# Tuning a Nanobody Against the Death-on-Curing Protein

The target was the Death-on-curing protein from Actinomycetes.

Target sequence: MTEYLDRDDVLVAGAAGVGVEFRVADYGLLDAAVARPQATAFGVDAYPDLFTKAAALLQFLVRNHALVDGNKRTAWAAAWTFLYLNGVELDPDVDVDDAENFINSVVTEGDSQLSELAPELRAFSSE

Starting nanobody, numbered sequentially along the chain: EVQLVESGGGLVQAGGSLRLSCVASGITISNNLLAWYRQPPGNERDWVATIDGKYTYYADSVKGRFTVSRDNAKNTLYLQMNSLEPEDTATYYCWDYDNDIWGQGTLVTVSS

The predicted pose of the binder on its target:
Amino acid sequence: MTEYLDRDDVLVAGAAGVGVEFRVADYGLLDAAVARPQATAFGVDAYPDLFTKAAALLQFLVRNHALVDGNKRTAWAAAWTFLYLNGVELDPDVDVDDAENFINSVVTEGDSQLSELAPELRAFSSE
Amino acid sequence: EVQLVESGGGLVQAGGSLRLSCVASGITISNNLLAWYRQPPGNERDWVATIDGKYTYYADSVKGRFTVSRDNAKNTLYLQMNSLEPEDTATYYCWDYDNDIWGQGTLVTVSS
Repeated sequence: MTEYLDRDDVLVAGAAGVGVEFRVADYGLLDAAVARPQATAFGVDAYPDLFTKAAALLQFLVRNHALVDGNKRTAWAAAWTFLYLNGVELDPDVDVDDAENFINSVVTEGDSQLSELAPELRAFSSE
Repeated sequence: EVQLVESGGGLVQAGGSLRLSCVASGITISNNLLAWYRQPPGNERDWVATIDGKYTYYADSVKGRFTVSRDNAKNTLYLQMNSLEPEDTATYYCWDYDNDIWGQGTLVTVSS
């Protein structure tokens, strides 16, 4: 069974990643981001794969600016907190530049990019 | 001119239902990320529901009671609100994420 983050989980992840400048600009956008991994279509889970769920959370946070600053860092932290909660660990030797390039590659909203983002996000996991 | 216009708000007793509409003009909303937000009197704007293609997701407080949908032929976003509670009293806004455009809002008042 998938374990999902709530608002507080994302705030904790974001505060840890962003630090003293962490400020929420729009709690409504934050709550929408938090709920996105649980999206359904006709009663069926829209994102059945854990990495697609994580990518959906990450994409929304990158693109929709729920925070005053640190949206990209929070998106990364929240996605990996979600994955960690579900038994997937980030590679401890992850290259920061590769992670940054991945985050900067998030350029669209909606489902069209998720099929690309999910496997890319998986590539950062421990094997 | 590009705009979103909400309608369908009003006064309803607790337990009742309303359907809100958001008609888009000057843009096509068929492929856009669209959302409903609400602003209770004297409070900040809260997210209610989002539609992304055929996928929908909801705030916990409205899940199971509210349904968001879209009619592409009418270029209209809907929010069906059932089992309304006094806590649902707010001005309801639609938002097009892709174009960063808000409607003017429609007031819903739920009396006990």

All structures and binding outcomes described here were estimated by computation, and none was measured.

## The CDR2 and CDR3 loops

The first candidate carried Y55W in the nanobody's CDR2, a swap that likely disfavored complex formation. Tryptophan offered a larger aromatic surface than tyrosine, but neither this candidate nor the starting design docked in a trustworthy way. The starting design remained the parent, the best design so far and the base for further swaps.

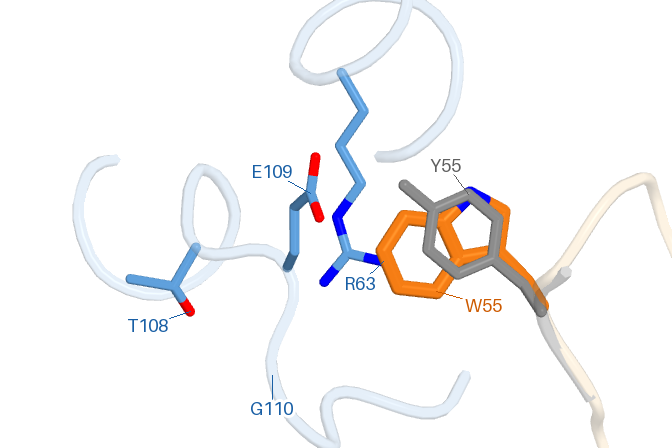
Y55W near target R63, T108, E109 and G110, with the old binder overlaid on the new pose, the old side chain gray, the new one orange and target residues blue. Here and below, any dashes link polar atoms that lie close in one sampled model; the description keeps to bonds found in a majority of the models.

A candidate combining L33N in CDR1, T50V and Y57N in CDR2, and D98N in CDR3 was predicted to perform worse against the target than the parent. It traded two large, largely nonpolar side chains for small amides and removed a hydroxyl and a charge. Its placement was too uncertain to trace the loss to any one swap.

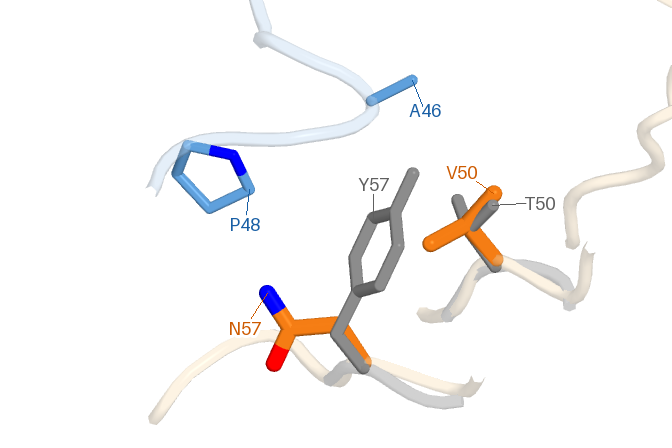
Y57N and T50V near target A46 and P48, with the old binder overlaid on the new pose.

The pair Y58F in CDR2 and D98Q in CDR3 was dropped, with binding predicted to be worse. One swap removed a hydroxyl and the other a negative charge, but there were no dependable contacts to explain the result.

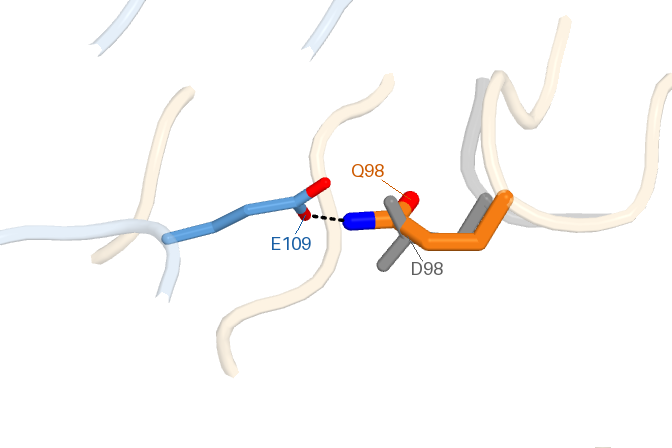
D98Q near target E109, with the old binder overlaid on the new pose.

With Y57L alone, the nanobody was expected to bind less tightly than the parent. Leucine kept this CDR2 position hydrophobic while giving up the flat ring and its hydroxyl. The binding mode remained unresolved.

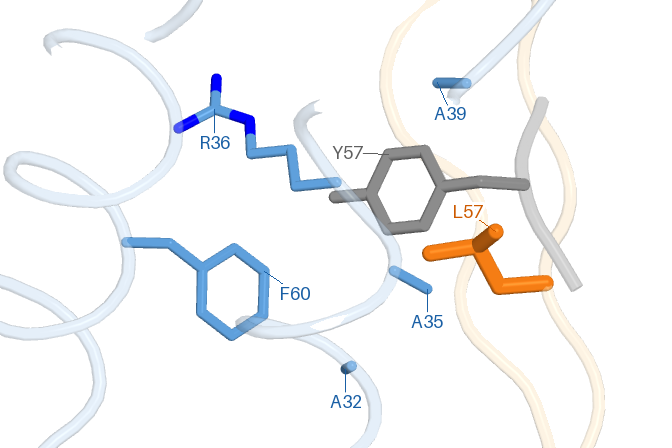
Y57L beside target A32, A35, R36, A39 and F60.

Modeled together, the CDR2 swaps D52T and Y55W appeared to impair binding. Tryptophan at 55 fared no better than the parent when a neutral threonine replaced the nearby acid, and again no reliable complex emerged.

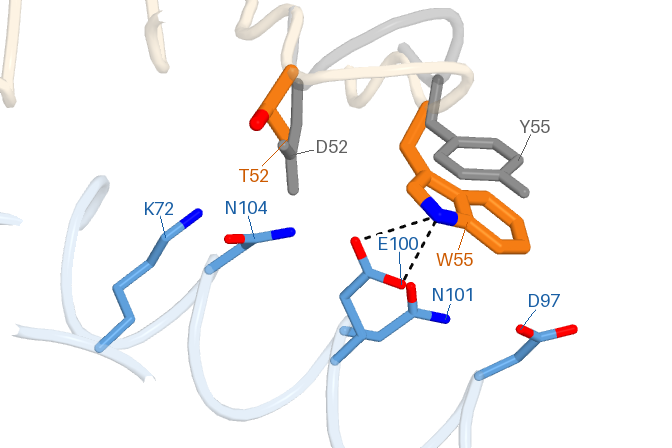
Y55W and D52T near target K72, D97, E100, N101 and N104, with the old binder overlaid on the new pose.

The combination of D52E and Y57A in CDR2 with Y97R and D98Y in CDR3 likely disfavored complex formation. It lengthened one acid, stripped the ring from 57 and made CDR3 more positive. With the docking still uncertain, these effects could not be separated, and the starting design stayed the parent.

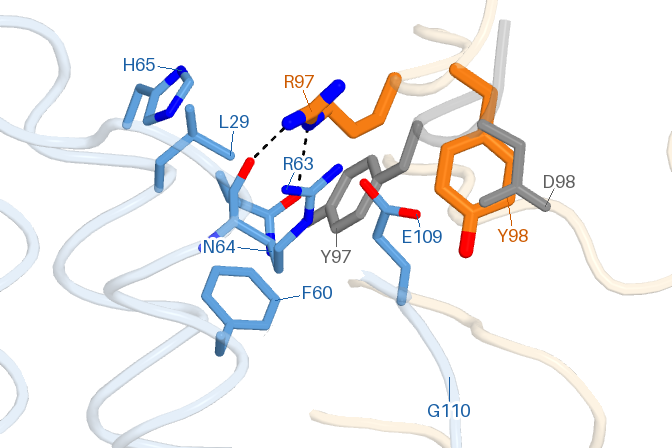
Y97R and D98Y beside target L29, F60, R63, N64, H65 and E109.

A candidate with D52E, Y55D and T56G in CDR2 and Y97N in CDR3 was predicted to perform better than the parent, and it took over that role. For the first time, the nanobody settled into a credible position. Its E52 formed a salt bridge with target R36, D55 rested against target A46, and the backbone of G56 hydrogen-bonded to the backbone of target T40. In CDR3, N97 only grazed target L29 and N64.

Glutamate reaches one methylene farther than aspartate, and glycine allows backbone angles that threonine resists, so these swaps may have helped CDR2 meet the target. None could be credited alone, and D52E had already appeared in an unsuccessful combination.

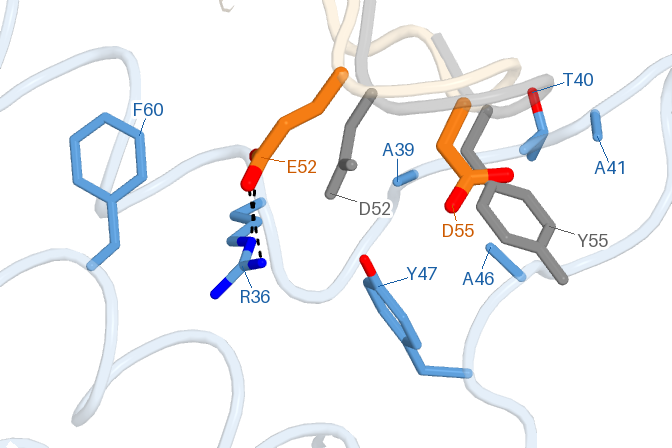
Y55D and D52E beside target R36, A39, T40, A41, A46, Y47 and F60.

## Around target R36 and the neighboring loop

The candidate carrying E52Y and N97D was dropped, with binding predicted to be far worse. The parent's E52 had paired with target R36, whereas its N97 made only glancing contacts. Tyrosine could not supply that charge, which may explain why the model no longer placed the nanobody reliably, although the second swap could have contributed.

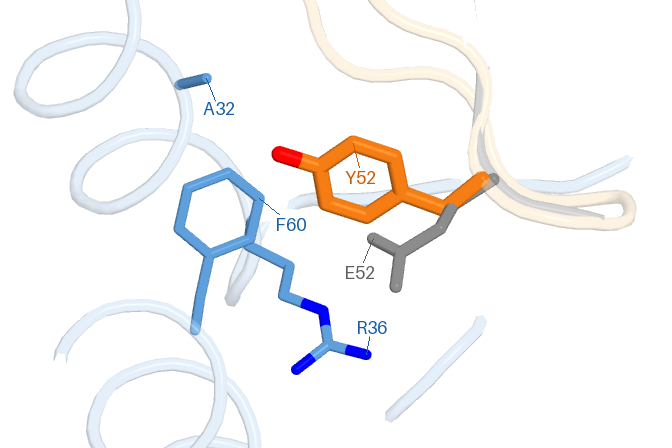
E52Y beside target A32, R36 and F60, with the variant overlaid on the parent's pose.

With D55S and N97D, the nanobody was expected to bind about as tightly as the parent, which was retained. At 55, packing against target A46 gave way to light contact with target T40, A41 and A46. The new D97 gained a salt bridge and a backbone hydrogen bond with target R63, plus a hydrogen bond to target N64. These extra polar contacts brought no net gain. Because D97 was tolerated here, E52Y became the likelier cause of the preceding loss.

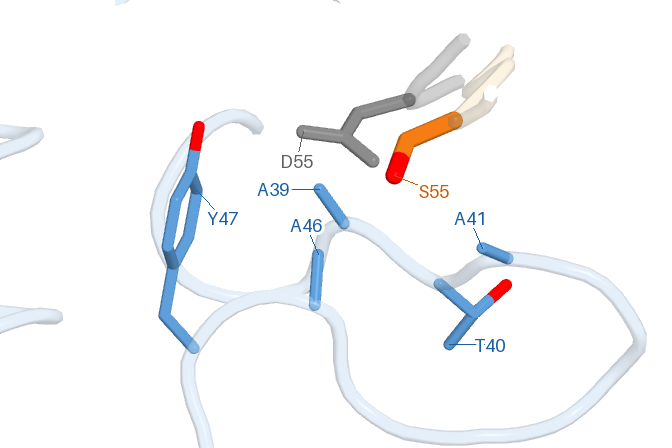
D55S beside target A39, T40, A41, A46 and Y47.

Modeled together, L33M in CDR1 and K54E in CDR2 appeared to enhance binding, and both passed into the new parent. L33 had lain against target F60, while the longer, more flexible M33 reached target R36 as well. K54 had brushed target T40 and A41, whereas E54 made no persistent contact. Better packing at 33 was one possible explanation, and the charge reversal, suited to approaching an arginine-bearing surface, was another.

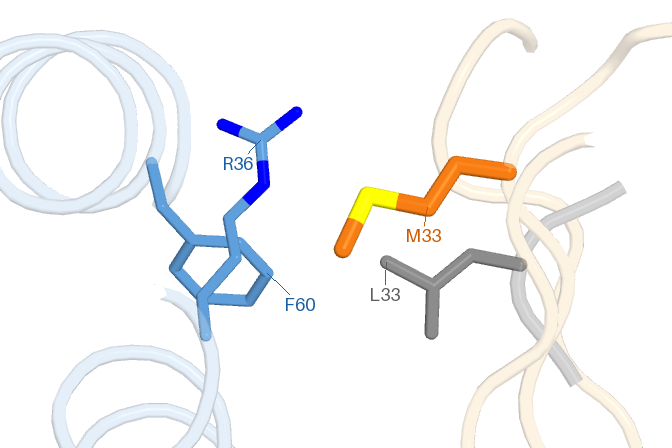
L33M beside target R36 and F60.

The pair M33F and E52L likely disfavored complex formation strongly. In the parent, M33 fitted against target R36 and F60, and E52 combined its salt bridge with a hydrogen bond to target Y47. Leucine could make neither polar bond, and a rigid phenylalanine may have fitted poorly in place of methionine. The candidate had no dependable binding mode.

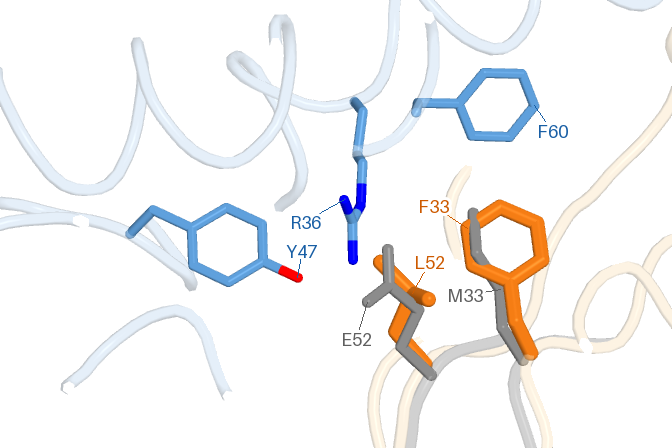
E52L and M33F beside target R36, Y47 and F60, with the variant overlaid on the parent's pose.

E52V alone was predicted to perform far worse against the target than the parent. This candidate isolated position 52: a short, nonpolar valine replaced the partner of target R36 and Y47, and the docking became uncertain. The glutamate therefore seemed to be an anchor of the complex.

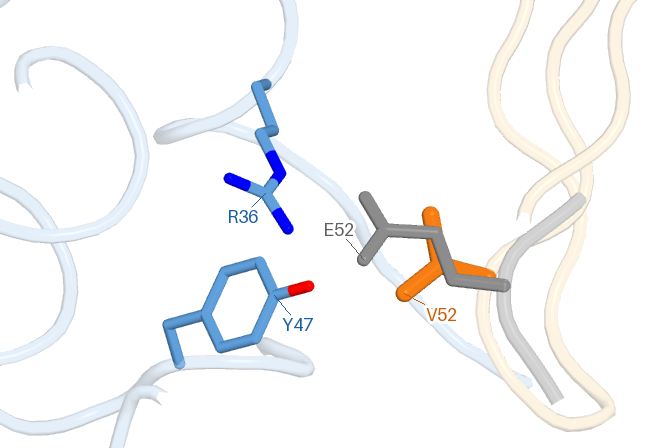
E52V beside target R36 and Y47, with the variant overlaid on the parent's pose.

## Along the target helix

The Y57R candidate was dropped, with binding predicted to be far worse. The nanobody's Y57 had lain across target A35, R36 and A39, where the helix runs into a loop. Small alanines leave room for a flat ring, which can also lie along an arginine. The swap removed that ring and probably put like charges close together, and no convincing complex remained.

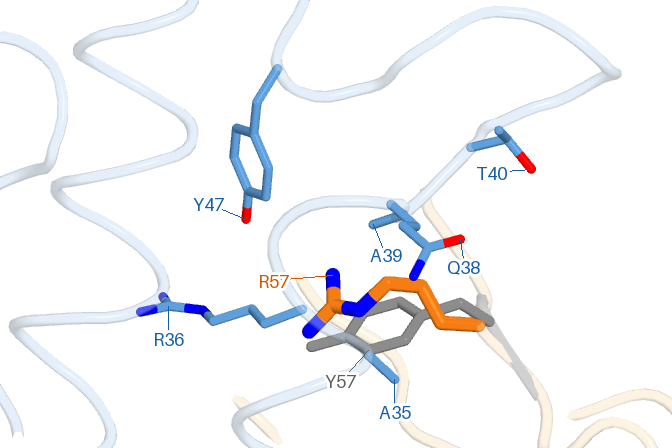
Y57R beside target A35, R36, Q38, A39, T40 and Y47, with the variant overlaid on the parent's pose.

With E52M, D55N, Y57D and N97D, the nanobody was expected to bind far less tightly than the parent. The swaps disturbed the salt bridge at 52, the ring at 57, the packing of D55 on target A41 and A46, and the hydrogen bond from N97 to target N64. The placement became unreliable, so an acid at 57 evidently could not make up for the combined changes.

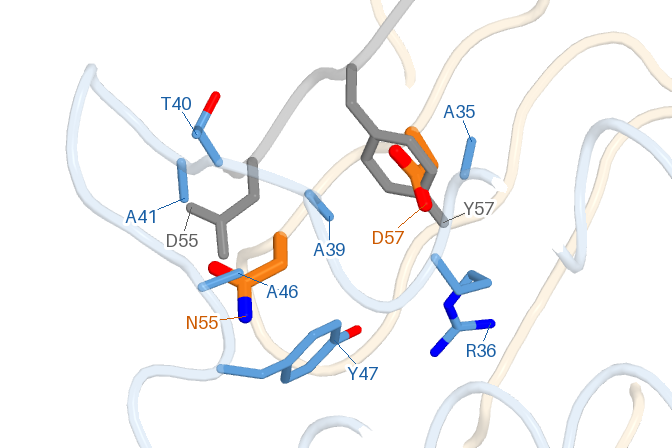
Y57D and D55N beside target A35, R36, A39, T40, A41, A46 and Y47.

Modeled together, M33L, E52D, Y57H and N97G appeared to impair binding severely, leaving the docking unresolved. Aspartate kept the charge at 52 but shortened its reach toward target R36, and histidine offered a smaller, more polar ring at 57. Leucine returned to 33, and glycine removed the amide that had bonded to target N64. Similar chemistry did not suffice, though no single swap could be blamed.

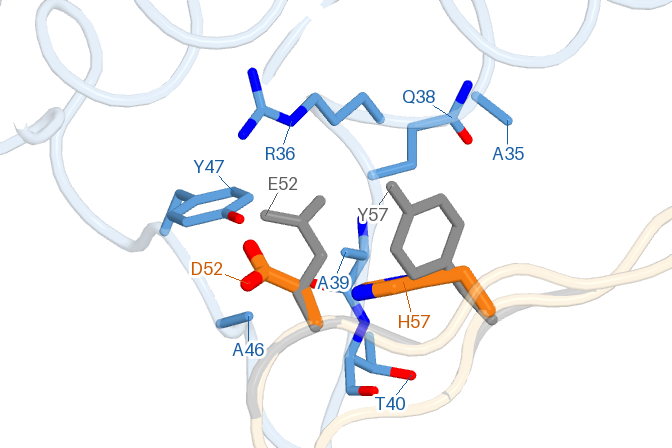
Y57H and E52D beside target A35, R36, A39, T40, A46 and Y47, with the variant overlaid on the parent's pose.

## The CDR3 and CDR2 contact patches

The CDR3 swap W95Y likely disfavored complex formation by a wide margin. The nanobody's W95 had packed against target L29, F60 and N64, whereas Y95 just reached L29, and the binder shifted on the target. A single ring was apparently too small to cover the largely hydrophobic patch spanned by tryptophan's fused rings.

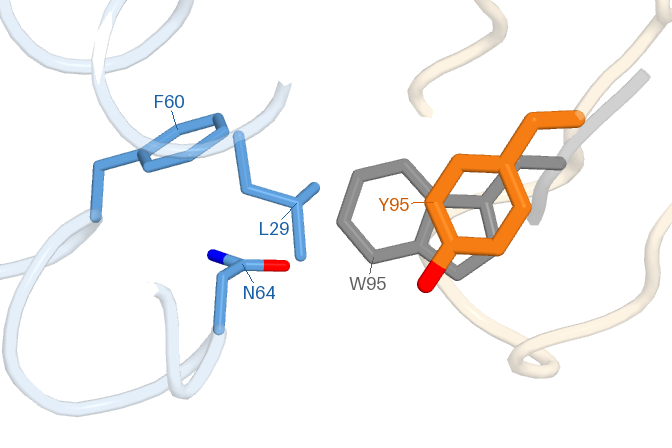
W95Y beside target L29, F60 and N64.

A candidate with E52R, E54Y, D55T and Y57V was predicted to perform far worse than the parent. It removed three acids from CDR2, put a positive charge where glutamate had paired with target R36, and replaced the ring at 57 with a small branched group. Repulsion and lost packing were both plausible causes, but no trustworthy structure distinguished them.

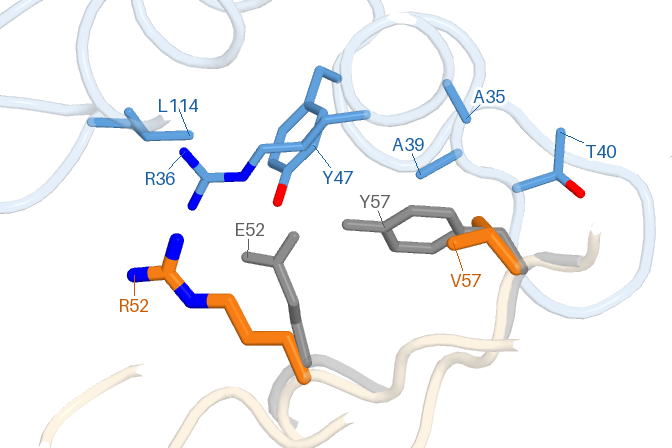
Y57V and E52R beside target A35, R36, A39, T40, Y47 and L114, with the variant overlaid on the parent's pose.

The Y57K candidate was also dropped, with binding predicted to be far worse and its placement uncertain. Like arginine, lysine exchanged the broad face that had covered target A35, R36 and A39 for a flexible, positive chain. Since neutral and acidic replacements had also appeared only in losing candidates, loss of the tyrosine ring seemed the common factor.

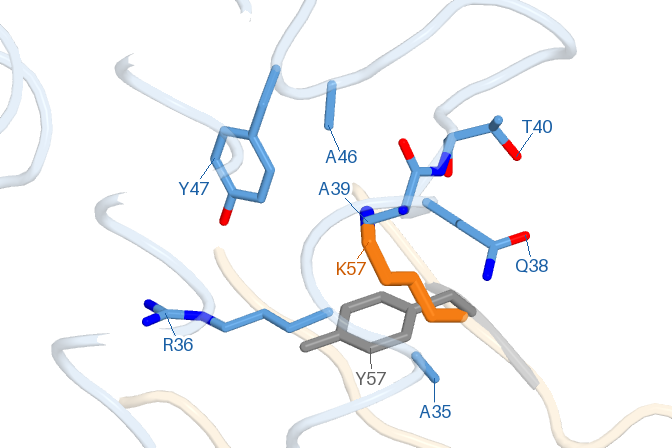
Y57K beside target A35, R36, Q38, A39, T40, A46 and Y47, with the variant overlaid on the parent's pose.

With D55S alone, the nanobody was expected to bind far more tightly than the parent, and the swap was kept. D55 had pressed against target A41 and A46, while S55 lightly touched target A39, T40, A41 and A46. Elsewhere, binder E54 gained packing on target F42, Y57 extended to target A32, and framework K63 hydrogen-bonded to target Q38. Binder M33 lost its contact with target R36, and E52 lost its hydrogen bond to target Y47.

Removing a charge from beside the alanines may have let the loop seat more comfortably. The same swap had given no gain alongside N97D, before L33M and K54E were present, so its benefit apparently depended on the surrounding sequence.

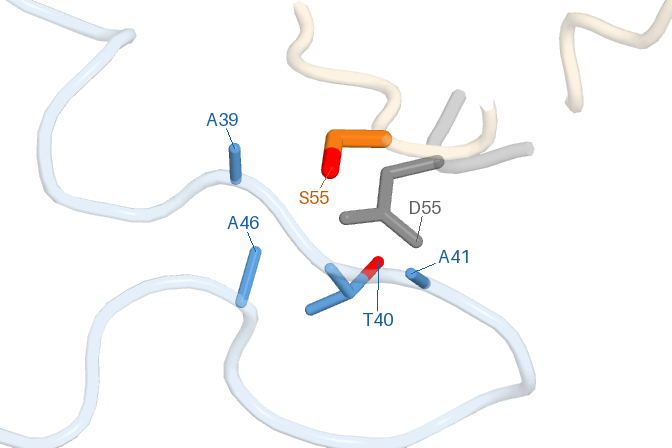
D55S beside target A39, T40, A41 and A46.

## What the target asks of a binder

This last candidate was the best overall. It carried L33M, D52E, K54E, Y55S, T56G and Y97N, formed a confidently modeled interface, and was predicted to bind far better than the starting design.

Final nanobody: EVQLVESGGGLVQAGGSLRLSCVASGITISNNMLAWYRQPPGNERDWVATIEGESGYYADSVKGRFTVSRDNAKNTLYLQMNSLEPEDTATYYCWDNDNDIWGQGTLVTVSS

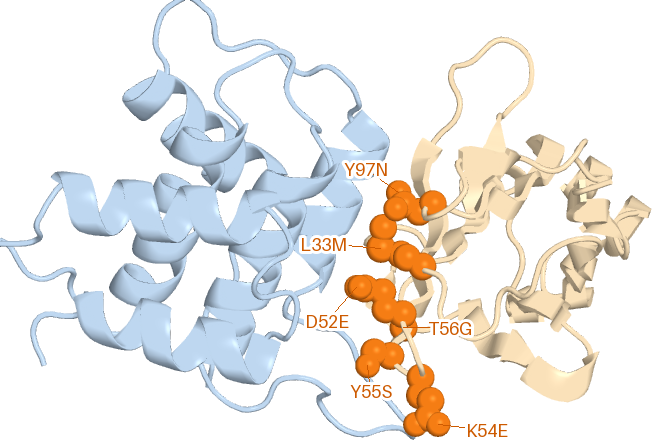
The whole final complex, with the target pale blue, the binder pale orange and side chains that differ from the start shown as orange spheres.

The predictions favored a binder that covered the target's alanine-rich helix with large aromatic side chains. Binder Y57 lay over target A32, A35, R36 and A39, and tryptophan at 95 packed on target L29. Framework W47, which was never varied, covered target G28, D31, A32 and A35, while the flexible M33 met target F60.

The favored polar anchor was a glutamate at binder position 52, paired with target R36. Along the adjoining target loop, the best design used G56 for a backbone hydrogen bond to T40, E54 for packing on F42 and K63 for a hydrogen bond to Q38, with a small, neutral serine at 55.

The predictions argued against removing the acid at 52, replacing the tyrosine at 57, notably with a positive side chain, or shrinking the tryptophan at 95. They favored preserving these anchors and easing the fit around them, whereas an added salt bridge at the edge of the site came with no net gain.